# Varying a minibinder against a bacterial peroxiredoxin

The target is a thioredoxin-dependent peroxiredoxin, a peroxide-reducing enzyme, from Gammaproteobacteria.

Target sequence: MGIFSSSLASELDIGIQAPQFELSDQVETVHELKDYLGKWVVIYFYPKDDTPGCIKEACAFRDDIATLQNLDVQVIGISVDTTESHGKFADKYSLQFPLLADIGGKVASSYGSLTKLGPLKLAKRHTFIIDSEGKLAKIYRSVKPATHSDEIIAEIKKLQN

Starting binder, 63 residues: QFSEEIIERAYRIFGPSEDFAGIETDGDDLYFYFSKDKEDYVKLNERELLRNIREYEREERRR

Predicted complex (target, then binder):
Amino acid sequence: MGIFSSSLASELDIGIQAPQFELSDQVETVHELKDYLGKWVVIYFYPKDDTPGCIKEACAFRDDIATLQNLDVQVIGISVDTTESHGKFADKYSLQFPLLADIGGKVASSYGSLTKLGPLKLAKRHTFIIDSEGKLAKIYRSVKPATHSDEIIAEIKKLQN
Amino acid sequence: QFSEEIIERAYRIFGPSEDFAGIETDGDDLYFYFSKDKEDYVKLNERELLRNIREYEREERRR
């Protein structure tokens, strides 16, 4: 059965299949969303490596990673920065989850998470919870970096029940 | 250093976007903000800003 969905990337909603991607992380390992079928995935888009808001958000997820792993959740950060920039960012703050390099912002665009600043293309601070079947379970478009990881943990526990 | 004309063009082009939160300059650097608390930004020089402005104008002509 083919999918003839008329959904545009900017009209994502709960229950639809999350947009696919194929992106390299900070150590040049390639990740596709389908690699995570059977697990819950938290994709958090962020504007720019090594800026105050992005540091707060990444460190909060880092500090909660054991809890998220016990819930069988994979955290993935995505920005338009290069794999080299991601590597420096991850080393500096001891980030152990993948940071994917969305050069040109095409994946952020497919999630409706790309800035509308003409050629100045950066990912917005949006977070997507994706269930074990690859479907969108929750969308956050107004994220407070310092408390977001706790918010995600609470929602995952609710959704898994 | 940034001329008033270039800054005015940037505000005219980017100001309508909900993603734009302001510009500040410090010498040859421009801080392009994506949040009002100034915690999310990119740093550009004049050449980089002009490139983005010109590309925006080029994209608008193709609409």

The site on the target has two parts. One runs from Thr115 to Arg125 and includes the nonpolar Leu117, Pro119, Leu120 and Leu122. The other runs from Pro47 through a loop into a helix at Pro52 and Gly53.

All structures and binding effects here are computed, not measured. Each round mutates the incumbent, the best binder so far, which is replaced only when predicted affinity increases.

## Round 1

Binder Glu39 touches target Pro52, hydrogen-bonds to Gly53 backbone to backbone, and forms a salt bridge with Lys56. Binder Val42, in strand 3, meets target Lys48 and Leu122. What do E39V and V42Y do?

Predicted affinity decreases sharply, and no reliable pose emerges. Tyrosine may be too bulky here, though neither mutation is isolated.

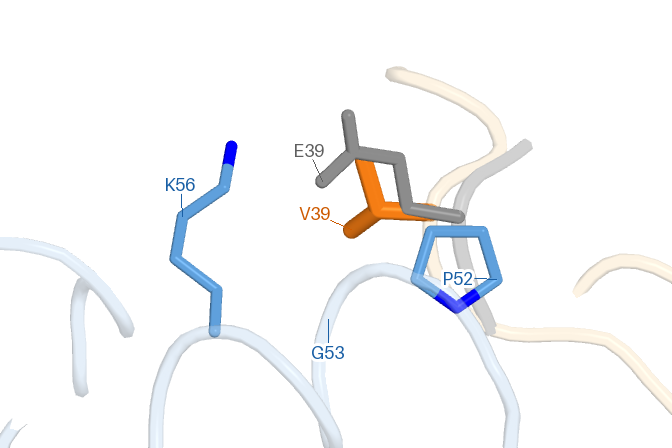
E39V near target Pro52, Gly53 and Lys56, with the old side chain gray, the new orange and the target's residues blue. Throughout, dashed lines are the polar contacts of just the one model drawn; the text follows the consensus of the predictions, so the two can differ.

## Round 2

Binder loop residue Phe34 rests against target Leu117, Leu120 and Leu122. What if F34W accompanies E39H, which replaces the partner of target Lys56?

A large decrease in predicted affinity follows, with the binder's placement uncertain. Crowding by tryptophan is one possible cause.

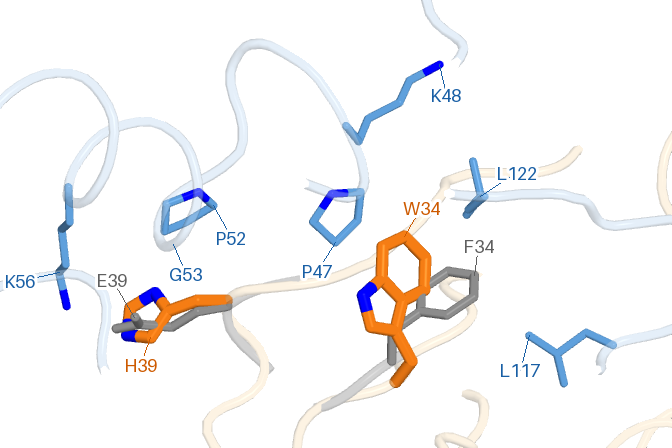
F34W and E39H, overlaid on the earlier pose, near target Pro52, Lys56, Leu117 and Leu122.

## Round 3

How does the binder fare with E39S, shortening the side chain beside target Pro52 and Lys56, and V42F, enlarging the one against target Lys48 and Leu122?

Predicted affinity decreases. The model gives no dependable contacts, but a ring may not fit where valine sits.

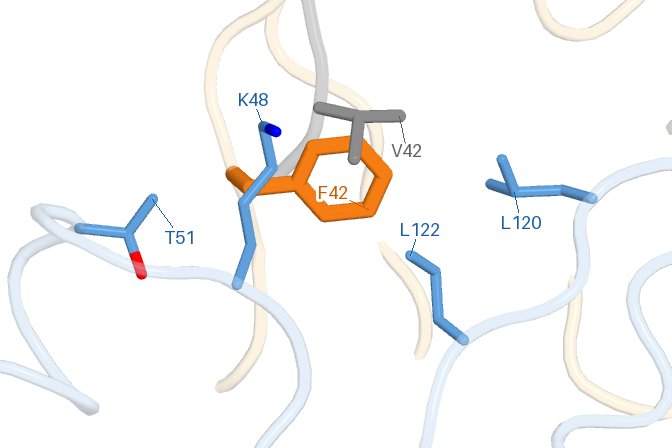
V42F near target Lys48, Thr51, Leu120 and Leu122.

## Round 4

Binder Phe32, in strand 2, contacts target Leu117 and Leu120, while binder Asn52, in helix 2, meets target Pro119. What comes of F32R with N52Y?

The pair decreases predicted affinity greatly and leaves the pose unresolved. A charge beside leucines could be costly, although the tyrosine may contribute.

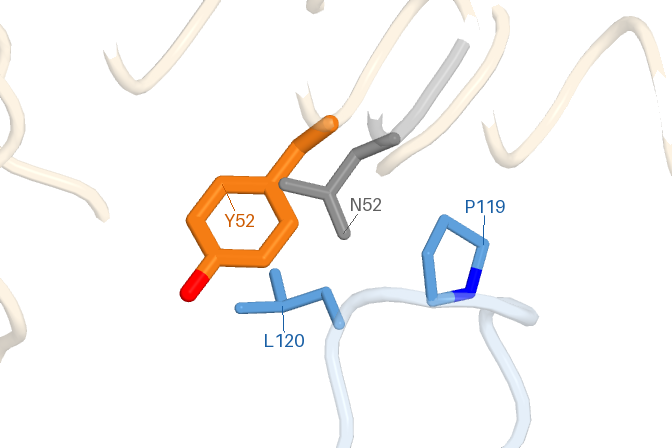
N52Y near target Pro119 and Leu120.

## Round 5

In the binder's third strand, Tyr41 lies against target Thr51. What does Y41S do alone?

Predicted affinity decreases, and the complex cannot be modelled with confidence. Serine probably offers too little surface to replace the ring.

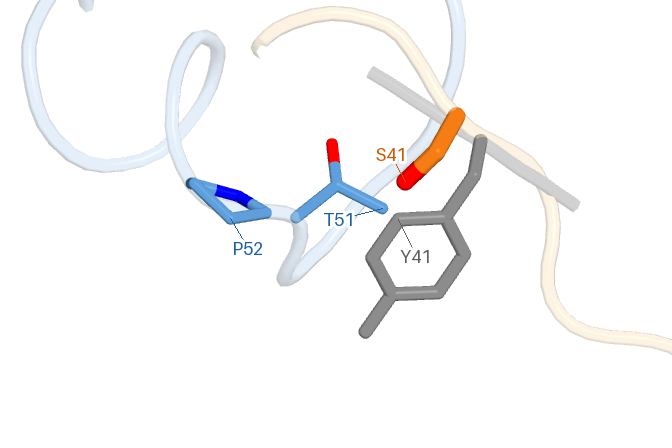
Y41S near target Thr51 and Pro52.

## Round 6

F34Y adds a hydroxyl to the binder ring facing the target's three leucines, and V42F enlarges the valine beside target Lys48 and Leu122. What follows?

Predicted affinity decreases, with no settled pose. A buried hydroxyl or crowding at position 42 might be responsible.

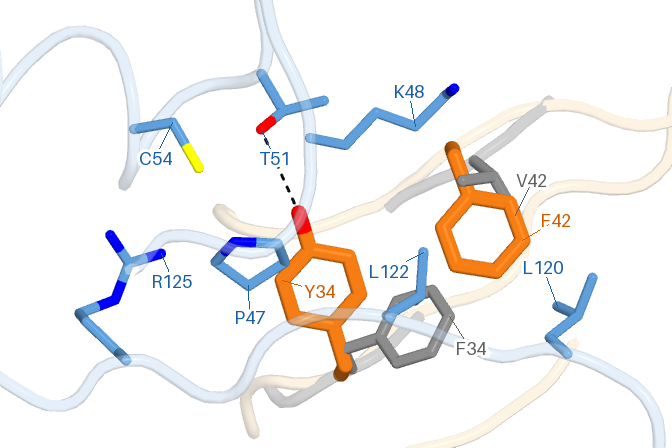
F34Y and V42F near target Pro47, Lys48, Leu120 and Leu122.

## Round 7

E39M removes the charge paired with target Lys56, and E55Y replaces a helix 2 glutamate touching target Pro119. How does the design respond?

Predicted affinity is essentially unchanged, so neither is kept. Binder Met39 retains the backbone bond to target Gly53 and lies against Pro52 and Lys56. Binder Tyr55 meets target Pro119, while binder Tyr56 loses target Gly118. The salt bridge appears dispensable.

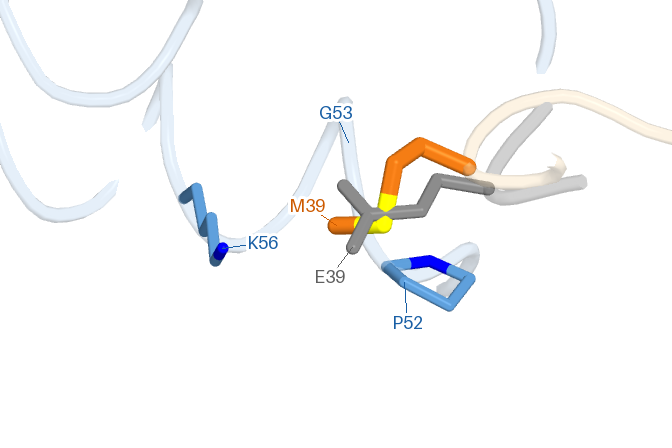
E39M near target Pro52, Gly53 and Lys56.

## Round 8

In a binder loop, Pro16 has no lasting target contact, and Ser17 hydrogen-bonds to the backbone of target Lys116. What is the effect of P16G with S17P?

They decrease predicted affinity, and the pose is uncertain. Proline lacks serine's hydroxyl, and shifting the rigid residue may also reshape the loop.

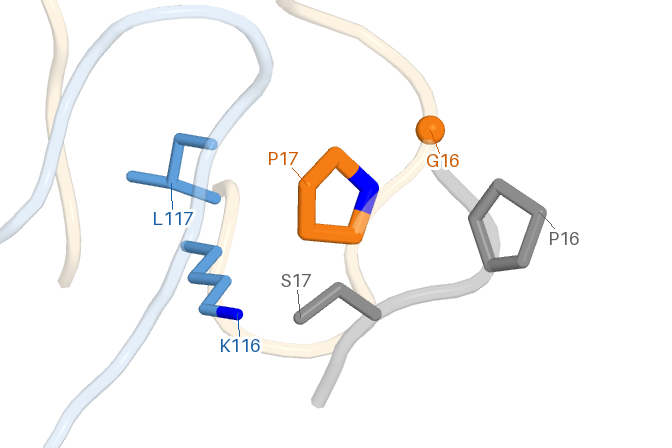
P16G and S17P near target Lys116 and Leu117.

## Round 9

V42D puts an acid in place of the valine against target Lys48 and Leu122, and N52Q lengthens the amide touching target Pro119. What happens?

Predicted affinity decreases, with no trustworthy pose. Position 42 may need a compact nonpolar group despite the nearby lysine, but the two effects cannot be separated.

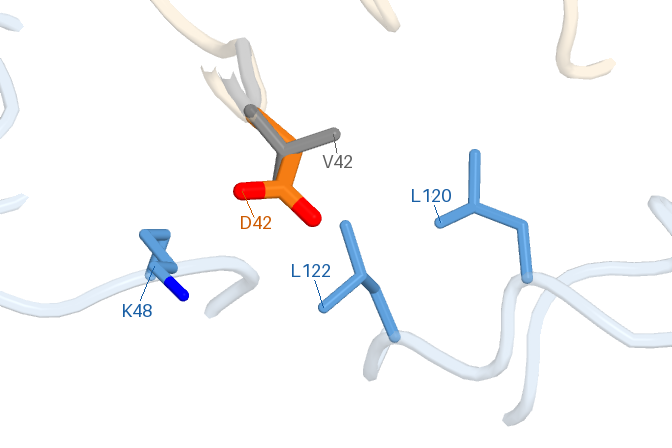
V42D near target Lys48, Leu120 and Leu122.

## Round 10

Binder loop residue Asp19 touches target Thr115 and Leu117, hydrogen-bonds to the Lys116 backbone and pairs with Lys124. What does D19L do?

Predicted affinity increases, and this variant becomes the incumbent. Leu19 only grazes target Thr115. Binder Phe14 gains target Gly118 and Pro119, binder Ser17 trades its bond to target Lys116 for contact with Leu117, and binder Phe32 loses its leucine packing. The benefit may come from the loop settling differently.

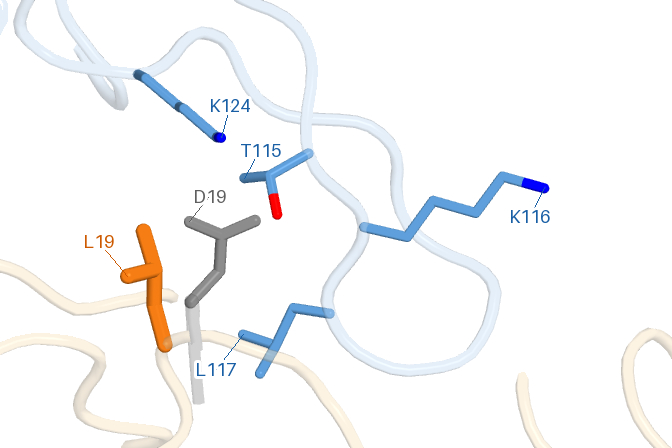
D19L near target Thr115, Lys116, Leu117 and Lys124.

## Round 11

Next along the binder loop, Phe20 presses on target Leu117. How does F20I compare?

Predicted affinity decreases steeply. Ile20 still touches Leu117, but binder Phe14 loses target Gly118, and binder Ser17 loses both Leu117 and its backbone bond to Gly118, although binder Tyr56 gains Gly118. The ring plausibly holds the loop in position.

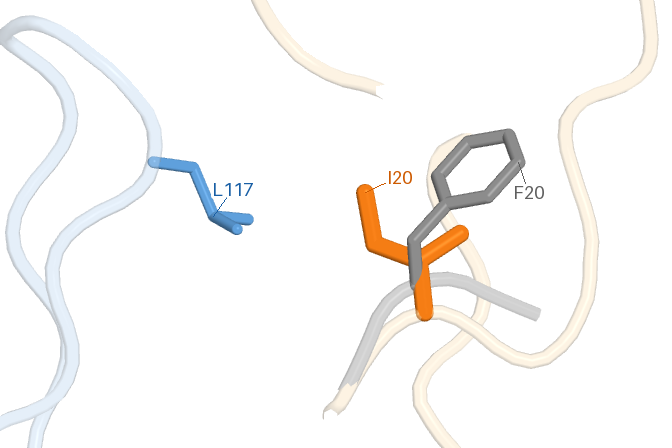
F20I near target Leu117.

## Round 12

Binder Ser17 touches target Leu117 and hydrogen-bonds to the Gly118 backbone. Binder loop residue Asp40 forms a salt bridge with target Arg125. What results from S17A with D40T?

The decrease in predicted affinity is large, and no clear pose remains. Losing the hydroxyl, the charge or both could explain it.

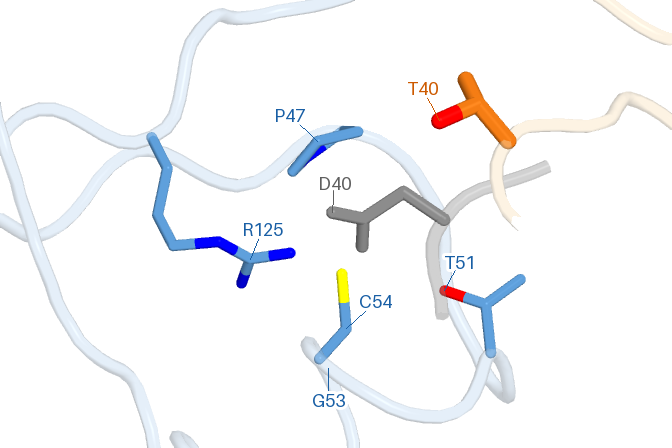
D40T near target Pro47, Thr51 and Arg125.

## Round 13

Binder Phe14, in helix 1, covers target Leu117 through Leu120, while binder Leu19 brushes target Thr115. What about F14M with L19S?

Predicted affinity decreases. Met14 keeps those contacts except Gly118. Ser19 hydrogen-bonds to target Thr115, but binder Glu18 loses its own bond there, and binder Val42 loses target Leu117. Methionine may cover this surface less well than a ring, though either mutation could be responsible.

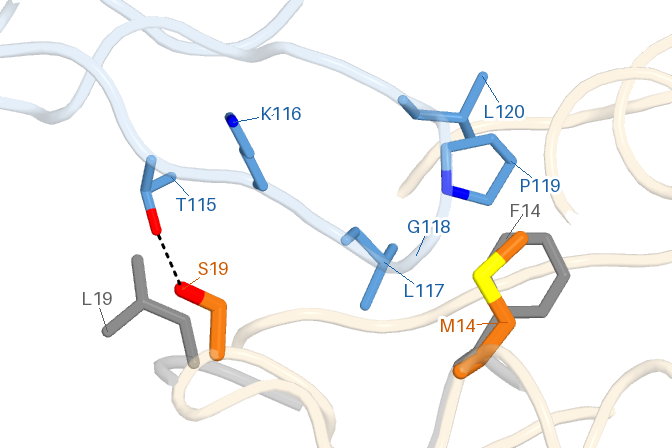
F14M and L19S near target Thr115 through Leu120.

## Round 14

Binder Phe32 now only skims target Leu117. What does F32I change?

Predicted affinity stays about level, and the incumbent remains. Ile32 sits against Leu117, and binder Leu19 and Asn52 gain packing. However, binder Glu18 loses its polar links to target Thr115 and Lys124, and binder Val42 loses Leu117. These shifts may cancel.

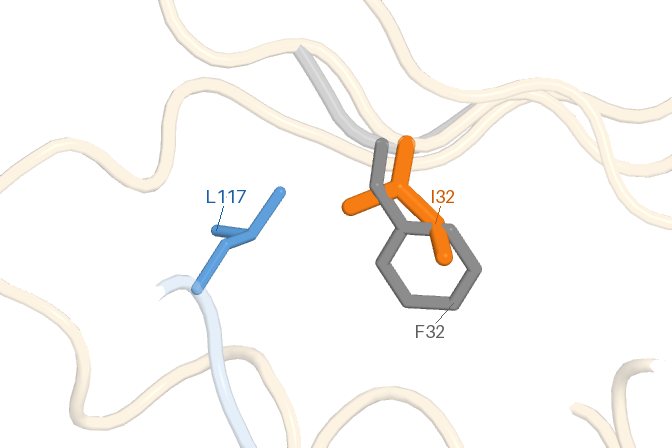
F32I near target Leu117.

## Round 15

Binder Ile13, in helix 1, lightly contacts target Gly118 and Pro119, and binder Phe34 now meets target Pro47, Leu117 and Leu122. How do I13V and F34V fare?

Together they increase predicted affinity and are carried forward. Val13 keeps its light contacts, while Val34 retains only Leu117. Binder Leu19 gains packing on target Thr115, and binder Val42 loses target Leu120. The contacts do not explain the gain.

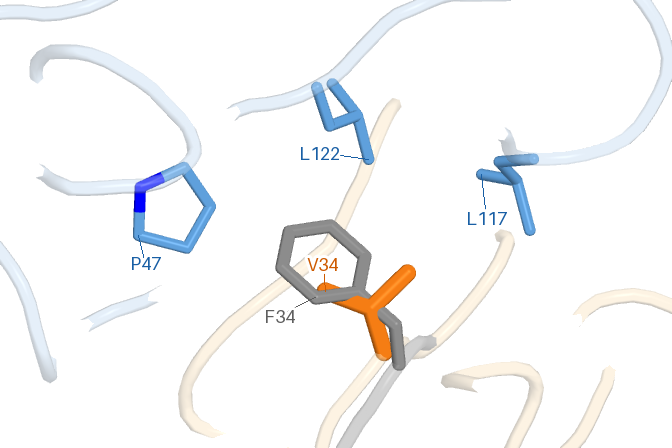
F34V near target Pro47, Leu117 and Leu122.

## Round 16

Binder Phe32 still skims target Leu117, and binder Glu39 engages target Pro52, Gly53 and Lys56. What happens with F32A and E39S?

Predicted affinity increases, and both join the incumbent. Ala32 stays marginal, and Ser39 keeps Pro52 and the Gly53 backbone bond without the salt bridge. Binder Val34 gains target Leu122, and target Pro119 exchanges binder Phe14 and Tyr56 for Glu55. Smaller side chains may let the binder seat better, but neither mutation can be credited alone.

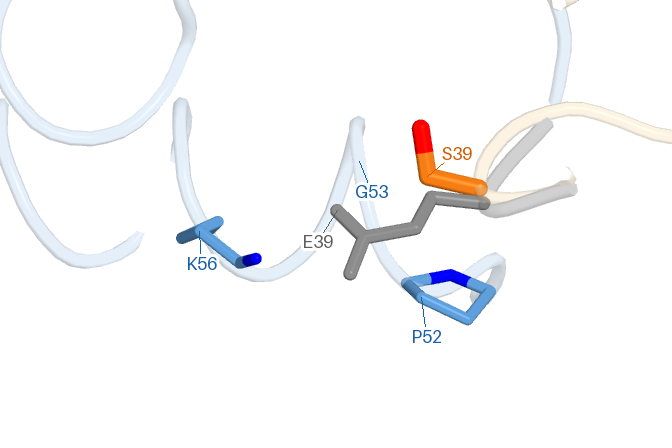
E39S near target Pro52, Gly53 and Lys56.

## Round 17

Binder loop residue Glu18 hydrogen-bonds to target Thr115 and pairs with Lys124. What does the shorter acid of E18D do?

It decreases predicted affinity. Asp18 keeps both interactions, but binder Phe14 loses target Gly118. The shorter reach may pull neighboring residues out of place.

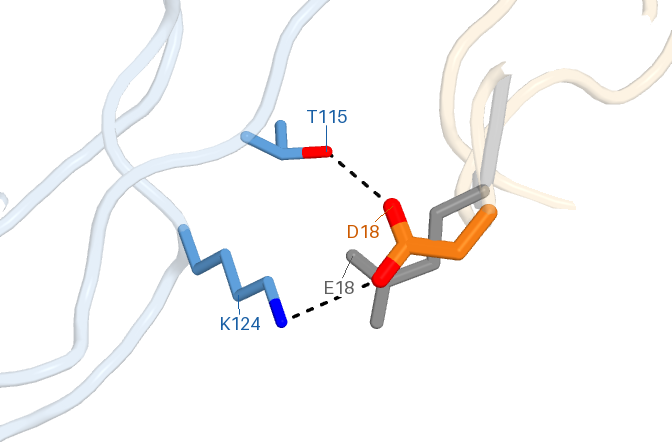
E18D near target Thr115 and Lys124.

## What the target wants from a binder

The best design carries I13V, D19L, F32A, F34V and E39S. Its modelled interface is confident, and its predicted affinity is far above the start's.

Final sequence: QFSEEIIERAYRVFGPSELFAGIETDGDDLYAYVSKDKSDYVKLNERELLRNIREYEREERRR

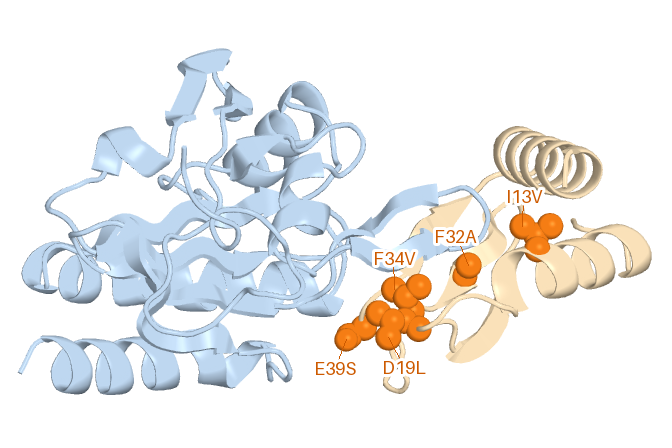
The final complex, with the target pale blue, the binder pale orange and side chains differing from the start as orange spheres.

The predictions favor nonpolar cover around target Leu117, from aromatic rings at binder positions 14 and 20 and compact valines at 34 and 42, which also reach target Leu122. They favor a large side chain, binder Tyr41, against target Thr51 and Pro52. Binder helix 2 lies along target Gly118 to Leu120.

The favored polar contacts join binder Ser17 to the target backbone at Lys116 and Gly118, binder Glu18 to target Thr115 and Lys124, and binder Asp40 to target Arg125. Binder position 39 bonds through its backbone and needs no charge, position 32 can be small, and position 19 does better with leucine than aspartate.

In the binder, the predictions disfavor isoleucine at 20, serine at 41 and a shorter acid at 18. Less certainly, because the mutations come in pairs, they disfavor rings or an acid at 42, rings larger than phenylalanine's at 34, arginine at 32, and replacing Phe14, Ser17 or Asp40.